The target is a DUF4296 domain-containing protein from Bacteroidota.

Target sequence: MHNSIKQFALFVLLTSALLGACKKEQTIVFGVNNMGISEDKSNKTKKKNGAEYISILYTNLYQKAISPNQLYKTQNVLYSIGDQDVANEMLLSNYFNTGSIIMPSNAIMRSDIDAFVVNTFKRFYLRYPSEGEKAFLKQYISKSNAVSVEMVYTAFATSKEYQYY

Starting minibinder sequence: MREKLERLAERLRRRYGDRARVRISGDYVIMLAVEDDRAALIAYDAEGEEVLPARKPFPGRREKLERWFRRE

Predicted structure:
Amino acid sequence: MHNSIKQFALFVLLTSALLGACKKEQTIVFGVNNMGISEDKSNKTKKKNGAEYISILYTNLYQKAISPNQLYKTQNVLYSIGDQDVANEMLLSNYFNTGSIIMPSNAIMRSDIDAFVVNTFKRFYLRYPSEGEKAFLKQYISKSNAVSVEMVYTAFATSKEYQYY
Amino acid sequence: MREKLERLAERLRRRYGDRARVRISGDYVIMLAVEDDRAALIAYDAEGEEVLPARKPFPGRREKLERWFRRE
């Protein structure tokens, strides 16, 4: 950060009051009413513990069970981190970057975005999207060629709804 | 075992310099490798083995992840 920026910031003190409005991290928002817990997916009341999250995510991505030895090692690393958001990001980075996970290519996603969205909801949330959820995610993917399957899957795996299976 | 972790952390800091953030957490050394807006998280045990390797930078998460390393 160059020091001349501080002098410029003195000029625009009024706009600096909205620095909290600066986007710090892009989070994919799904559906109009799916951001809150207040919606009726009430049979999802039990939060996954660390081992449950690892096992379910691994099975989802690899289509096979994680070995007890790998589960133990993974659980210990994530527990040592202490911050669940950081731990989950580490786990997802590891799985997307080091293993042969089962997922469509970006080209397949873009060849039929509607089907990709429906299949992704079924894969992670075990349900169909509402029409609002589907429309939102289709538009999000359509508006930017930078959106990848990995980005979408990461948003689902780190979403609040996924924490409660 | 603490001394092994500290030696490993120092070796990683020397090797990667400003492209890494390194923190000891429990029985592990956690490294954040950074490149532009991307970051990769790697965990090493006391023997230096990668217990959660990640070879490619993970897009879009650098600032959030760096906060955790600064909090130590």
């Amino acid at each position: 950060m160059h020091n001349s920026i501080k002098q410029f910031a003195l000029f625009v003190l009024l706009t600096s009051a909205l620095l909290g409005a600066c986007k710090k991290e892009q989070t994919i928002v799904f559906g109009v009413n799916n951001m809150g817990i207040s919606e009726d997916k009430s049979n999802k009341t039990k939060k996954k513990n660390g081992a449950e999250y690892i096992s379910i995510l691994y099975t989802n991505l690899y289509q096979k069970a994680i070995s007890p030895n790998q589960l133990y090692k993974t659980q210990n690393v994530l527990y040592s981190i202490g911050d669940q958001d950081v731990a989950n990001e580490m786990l997802l980075s590891n799985y997307f970057n080091t293993g042969s996970i089962i997922m469509p290519s970006n080209a397949i996603m873009r060849s039929d975005i509607d089907a990709f969205v429906v299949n992704t909801f079924k894969r992670f949330y075990l349900r169909y999207p509402s029409e609002g959820e589907k429309a939102f995610l289709k538009q999000y993917i359509s508006k930017s060629n930078a959106v990848s399957v990995e980005m979408v899957y990461t948003a689902f795996a780190t979403s609040k709804e996924y924490q409660y299976y | 075992m603490r001394e092994k972790l500290e030696r490993l952390a120092e070796r990683l800091r020397r090797r990667y310099g400003d492209r890494a953030r390194v923190r000891i957490s429990g029985d592990y050394v956690i490294m954040l490798a950074v490149e532009d807006d991307r970051a990769a998280l790697i965990a090493y045990d006391a023997e230096g083995e990668e217990v959660l390797p990640a070879r490619k930078p993970f897009p879009g998460r650098r600032e959030k992840l760096e906060r955790w390393f600064r909090r130590e």

Every structure here is a model, and every effect on binding is a prediction rather than a measurement.

The starting design is the first baseline, the design to beat. Its strand residue A43 meets the target's V77 and M90, strand residue L52 meets those along with T74 and N94, and loop residue R55 grazes N97. True or false: the A43S+L52I+R55P variant is predicted to outperform the baseline.

False, it is predicted to underperform, and no reliable pose emerges. A new hydroxyl, a differently branched side chain or a stiffened loop could each be responsible.

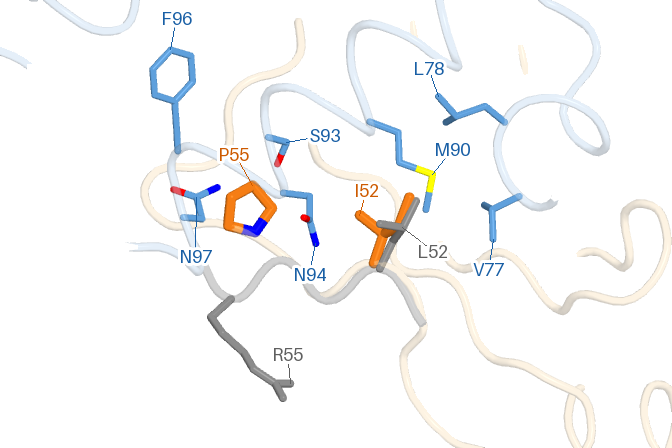
L52I and R55P on the baseline's pose near target V77, M90, N94 and N97, with old side chains gray, new ones orange and target residues blue. Only one of the repeated predictions is pictured each time, with dashes for its possible hydrogen bonds; the text goes by what most predictions agree on, which may be fewer bonds.

The binder's L41, on a strand, rests against target M90. Is the L41E variant predicted to be an improvement on the baseline?

No, a step backward, with no dependable placement on the target. Glutamate probably pays to shed water beside a nonpolar methionine that offers its charge no partner.

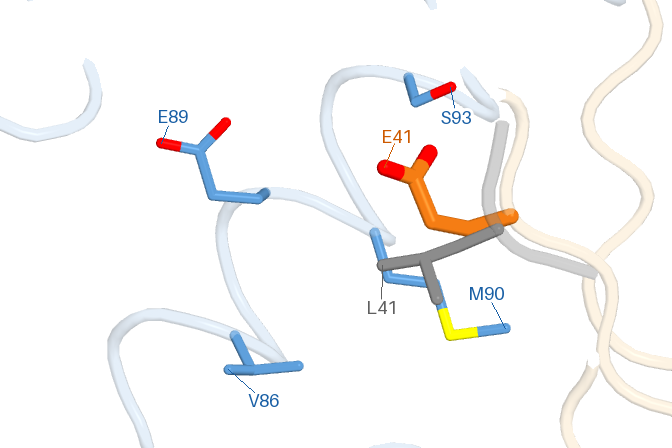
L41E on the baseline's pose near target V86, E89 and M90.

The binder's L52 lies among target T74, V77, M90 and N94. If the baseline acquires L52K, which way would predicted binding move?

Downward, most likely. The modeled pose is uncertain, but burying lysine's positive tip in this uncharged patch is a plausible cost.

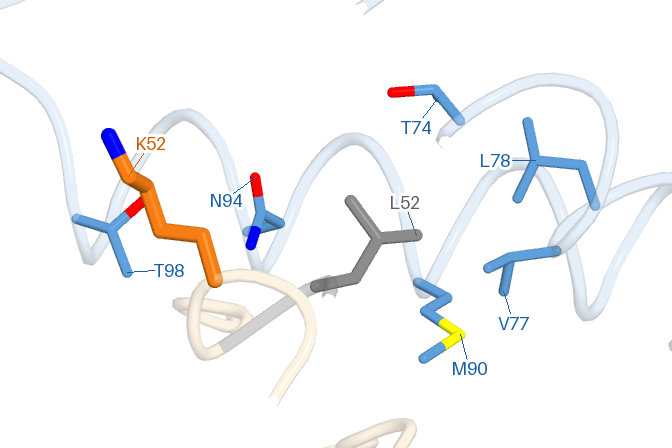
L52K on the baseline's pose near target T74, V77, M90 and N94.

On another binder strand, Y28 covers target N76, V77 and S80. Does Y28L leave predicted binding better or worse than the baseline's?

Worse, and the binder finds no convincing pose. Leucine may be too small to replace a broad ring across this partly polar stretch of helix.

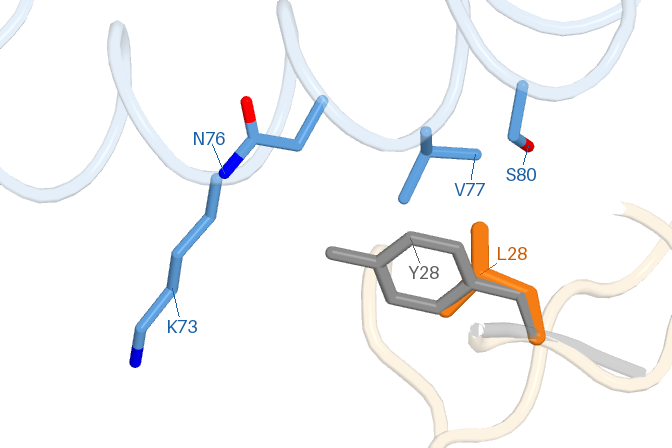
Y28L on the baseline's pose near target N76, V77 and S80.

Y28E+L52M+F58W changes the binder's tyrosine over target N76, V77 and S80, its leucine among T74, V77, M90 and N94, and its loop phenylalanine against E89 and S93. Is this variant predicted to bind better than the baseline, worse or the same?

Worse, with no trustworthy pose to inspect. Losing the tyrosine ring is a suspect, since Y28L also fares poorly, but the three substitutions cannot be judged separately here.

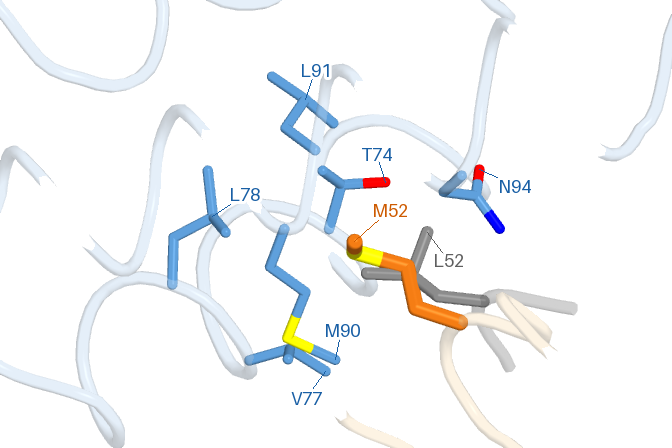
L52M near target T74, V77, L78, M90 and N94.

The binder's strand residue I30 touches target I81, the backbone of P53 hydrogen-bonds to N94, and helix residue L65 meets V86 and E89. True or false: I30F+P53V+L65I would outperform the baseline in predicted binding.

True, and this variant becomes the baseline. The binder's F30 spreads over target V77, S80, I81 and M90, while V53 keeps the backbone bond. I65 retains E89 but not V86, and the binder's W68 leaves target D83. Wider nonpolar coverage by the ring is an appealing explanation, though no substitution is tested alone.

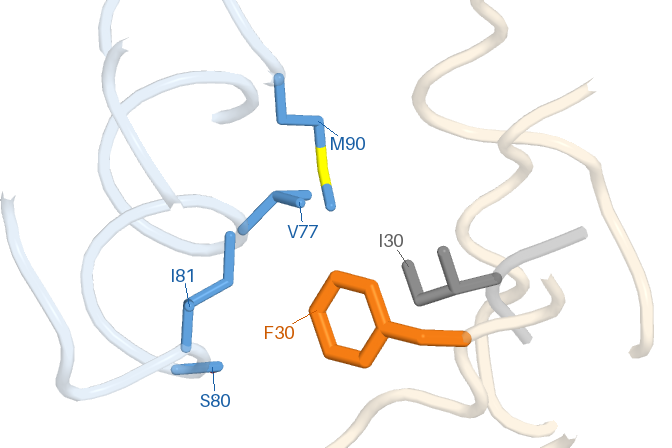
I30F near target V77, S80, I81 and M90.

D45 sits in a binder loop without lasting target contact. Is D45N expected to improve on the baseline?

No, the two are roughly equal, and D45 stays. Asparagine makes no consistent contact either, so the charge here probably matters little. Elsewhere, the binder's K56 picks up target N97.

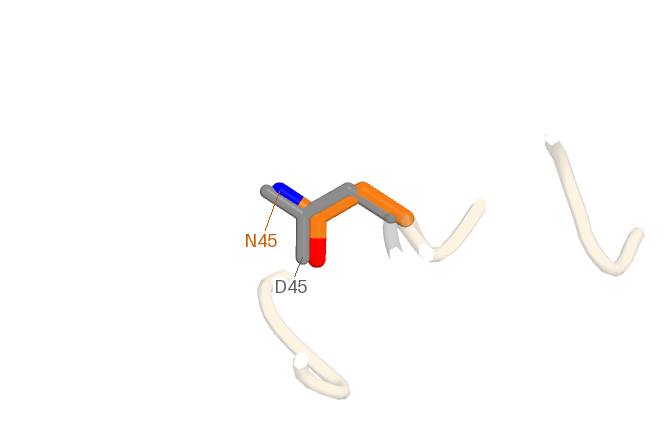
D45N, with no target residue close enough to draw.

In the binder loop ahead of its second helix, G60 only brushes target E25, while R61 lies against E89, forms a salt bridge with it and hydrogen-bonds to T158. Were the baseline to acquire G60F+R61A, which way would predicted binding go?

Upward, most likely, and both substitutions carry forward. The pose shifts, and the binder's F60 settles among the target's F30, E89, T154 and A155, adding a backbone hydrogen bond to E89. A61 touches target D85 and E89. The binder's own F30 loses target M90, and W68 loses V86. The new aromatic contact may outweigh the lost salt bridge, but the gain belongs to the pair.

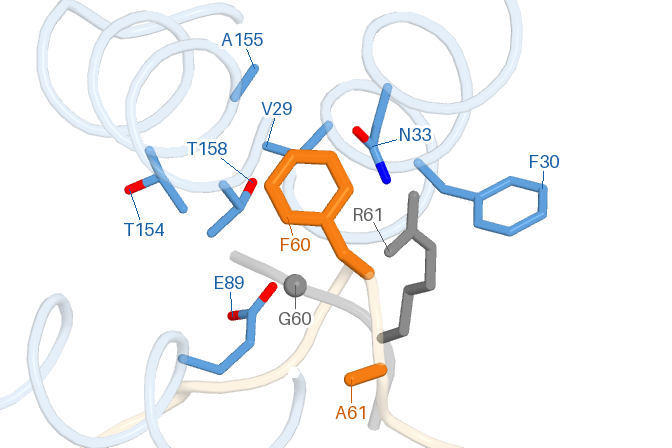
G60F+R61A near target F30, E89, T154 and T158, with the old binder laid onto the new pose.

The binder's L52 now touches target V77, M90 and N94. Does L52M alone leave modeled binding better or worse than the baseline's?

Better, so it joins the baseline. In a shifted pose, methionine keeps those neighbors and reaches target T74 and L78. The binder's A61 gains a backbone bond to target E89, while V51 loses target V77 and F60 loses target F30. A flexible, unbranched, uncharged chain seems to fit this recess best. The earlier setback that included L52M may therefore reflect its companion substitutions or the different baseline.

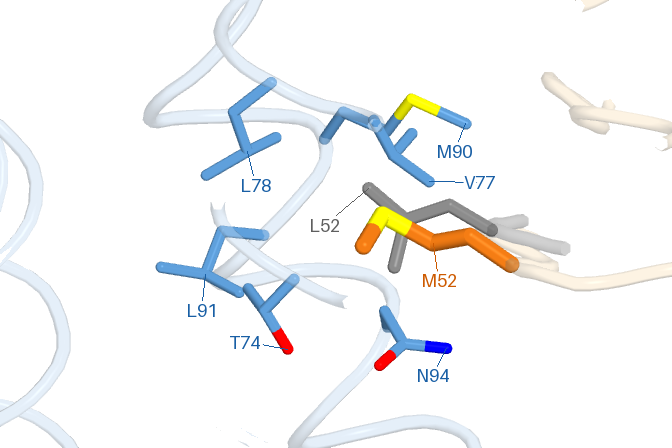
L52M near target T74, V77, L78, M90 and N94.

The binder's loop residue K56 leans on target S93 and F96 and forms a salt bridge with E150. Is K56R predicted to be better than the baseline, worse or the same?

About the same, so lysine remains. Arginine only skims target S93 and N97, and the salt bridge disappears. That this costs so little suggests the bridge is not essential.

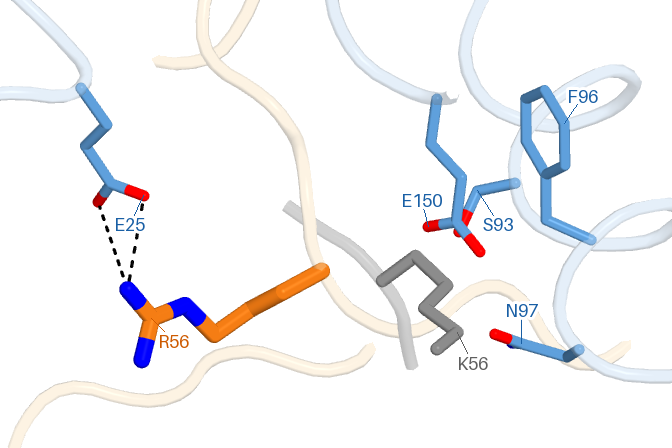
K56R near target S93, F96, N97 and E150.

The binder's L41 still contacts target M90. True or false: the L41F variant is predicted to outperform the baseline.

True, and it becomes the new baseline. Phenylalanine spans target V86 and M90, while the binder's A54 gains contact with target N94 and K56 with E150. Together with the glutamate result, this suggests a hydrophobic site with room for more than leucine.

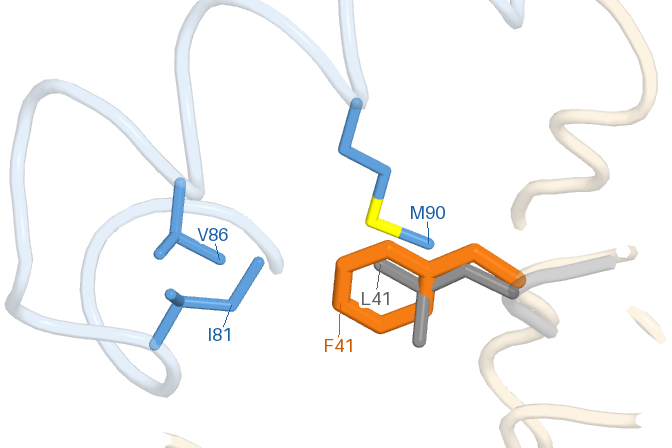
L41F near target I81, V86 and M90.

The binder's F30 covers target V77, S80 and I81, A43 lightly touches V77 and M90, and R55 meets N97 while its backbone bonds to S93. Is F30Y+A43I+R55K predicted to improve on the baseline?

No, it is a large step backward. Y30 hydrogen-bonds to target S80 and keeps I81 but loses V77. I43 presses against V77 and M90, and K55 keeps N97 without the bond to S93. The pose shifts, separating the binder's F41, M52 and A54 from target V86, T74 and N94, respectively. Added bulk at 30 or 43 may pry the surfaces apart, though neither is isolated.

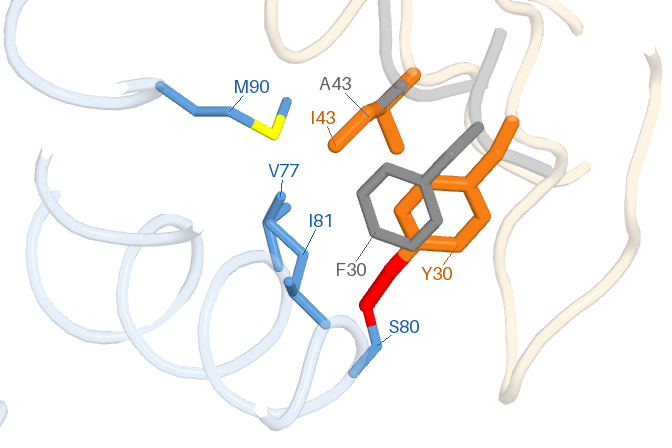
F30Y and A43I near target V77, S80, I81 and M90.

In the binder's second helix, I65 rests on target V86. With I65V, which direction would predicted binding take from the baseline?

Downward, most likely. Valine still reaches target V86, and the binder's V53 gains a backbone bond to N97, but A54, F58 and P59 lose target N94, S93 and T154, respectively. The shorter side chain may support the neighboring loop less well, although its own contact does not explain the decline.

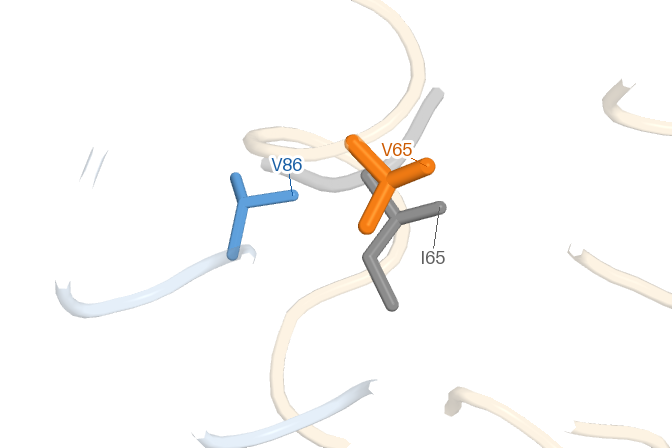
I65V beside target V86.

The binder's Y28 lies across target N76, V77 and S80, and I65 touches V86. Does Y28E+I65L leave expected binding better or worse than the baseline's?

Worse. E28 retains target N76 and V77 and hydrogen-bonds to S80, while L65 reaches V86 and M90. As the pose shifts, the binder's S25 gains contact with target S80 and F41 trades V86 for I81, but M52 loses T74 and L78. The new hydrogen bonding may not make up for the missing ring and looser methionine, though either substitution could be at fault.

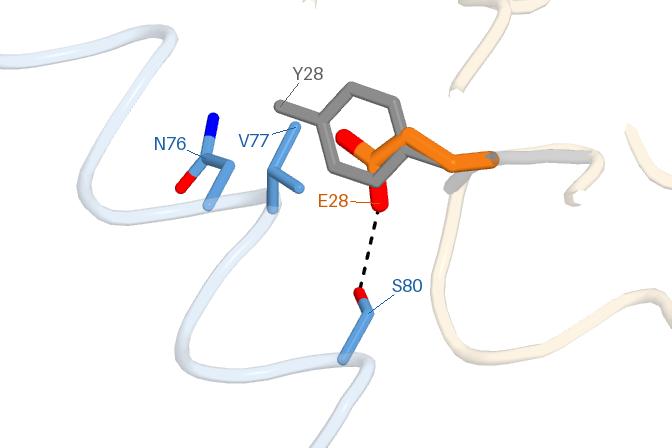
Y28E near target N76, V77 and S80, with the old binder laid onto the new pose.

The binder's A43 makes only slight contact with target V77 and M90. Is A43Q predicted to bind better than the baseline, worse or the same?

Far worse, and no credible pose is found. Glutamine probably forces a long polar side chain into a tight nonpolar gap. Serine and isoleucine here also appear only in losing variants, consistent with a need for something both small and nonpolar.

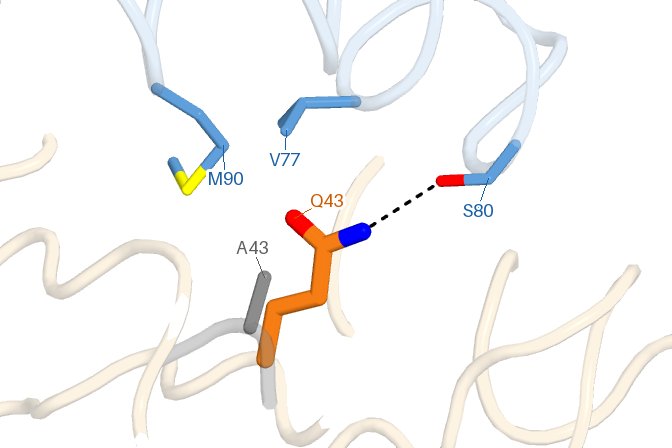
A43Q near target V77, S80 and M90.

The binder's F30 sits against target V77, S80 and I81, and the backbone of V53 bonds to N94. True or false: F30W+V53Q would outperform the baseline in modeled binding.

False, it would underperform by a wide margin. W30 touches target V77, I81 and M90 and hydrogen-bonds to S80, and Q53 keeps the backbone bond. The pose shifts: the binder's V51 and K64 gain target V77 and V86, but A54 loses N94, and K56 loses F96 and its backbone bond to S93. The larger ring may displace the binder, though glutamine's share is unknown.

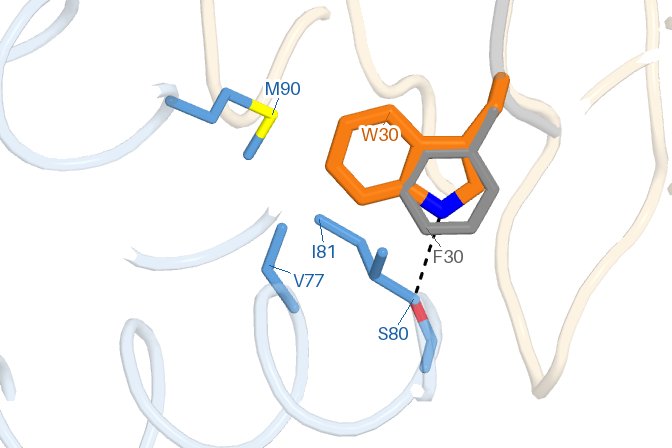
F30W near target V77, S80, I81 and M90, with the old binder laid onto the new pose.

F30G+P57S+I65V alters the binder's ring over target V77, S80 and I81, a loop proline that grazes S93, and the isoleucine against V86. Is this variant predicted to be an improvement on the baseline?

No, a major step backward, without a reliable pose. I65V is already unfavorable alone. Glycine probably adds a cavity and weakens the strand, and losing proline may loosen the loop.

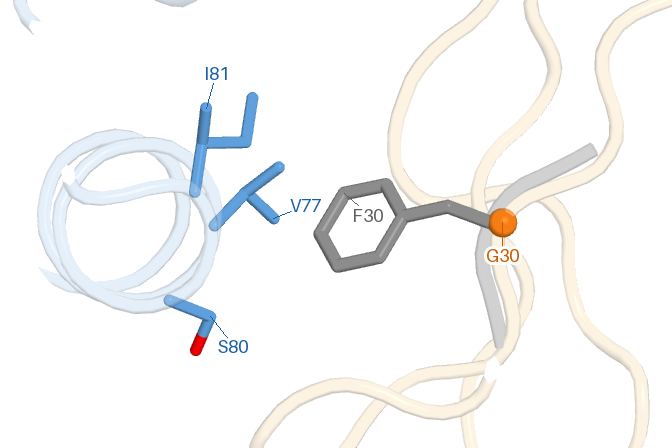
F30G on the baseline's pose near target V77, S80 and I81.

The best design overall carries I30F+L41F+L52M+P53V+G60F+R61A+L65I. It is predicted to bind far better than the starting design, with a confidently modeled interface.

Final sequence: MREKLERLAERLRRRYGDRARVRISGDYVFMLAVEDDRAAFIAYDAEGEEVMVARKPFPFAREKIERWFRRE

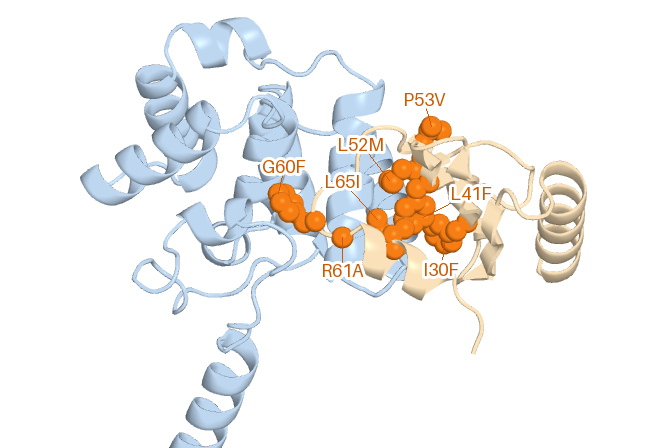
The final complex, with the target pale blue, the binder pale orange and the side chains changed from the start as orange spheres.

The predictions favor close, largely nonpolar coverage of the target's helical surface around V77, I81, V86 and M90. The clearest preferences on the binder are phenylalanine at 41, flexible methionine at 52, tyrosine over leucine at 28, small alanine at 43 and isoleucine over valine at 65. Phenylalanine at 30 and the F60 and A61 pair, which extends the interface toward target T154 and A155, are also favored, though their evidence comes from combined substitutions.

Around this core, the modeled binder uses backbone hydrogen bonds from V53 to target N94, from R55 and K56 to S93, and from F60 and A61 to E89. Its S25 and W68 bond to the target's backbone at S80 and I81, and K64 pairs with target D85. Binder positions 45 and 56 tolerate the conservative changes tried.

The predictions argue against charge at binder positions 41 and 52, a long polar side chain at 43 and removal of the ring at 28. They also suggest caution about enlarging or stripping away the ring at 30, since a new hydrogen bond to target S80 comes only in variants expected to bind less well.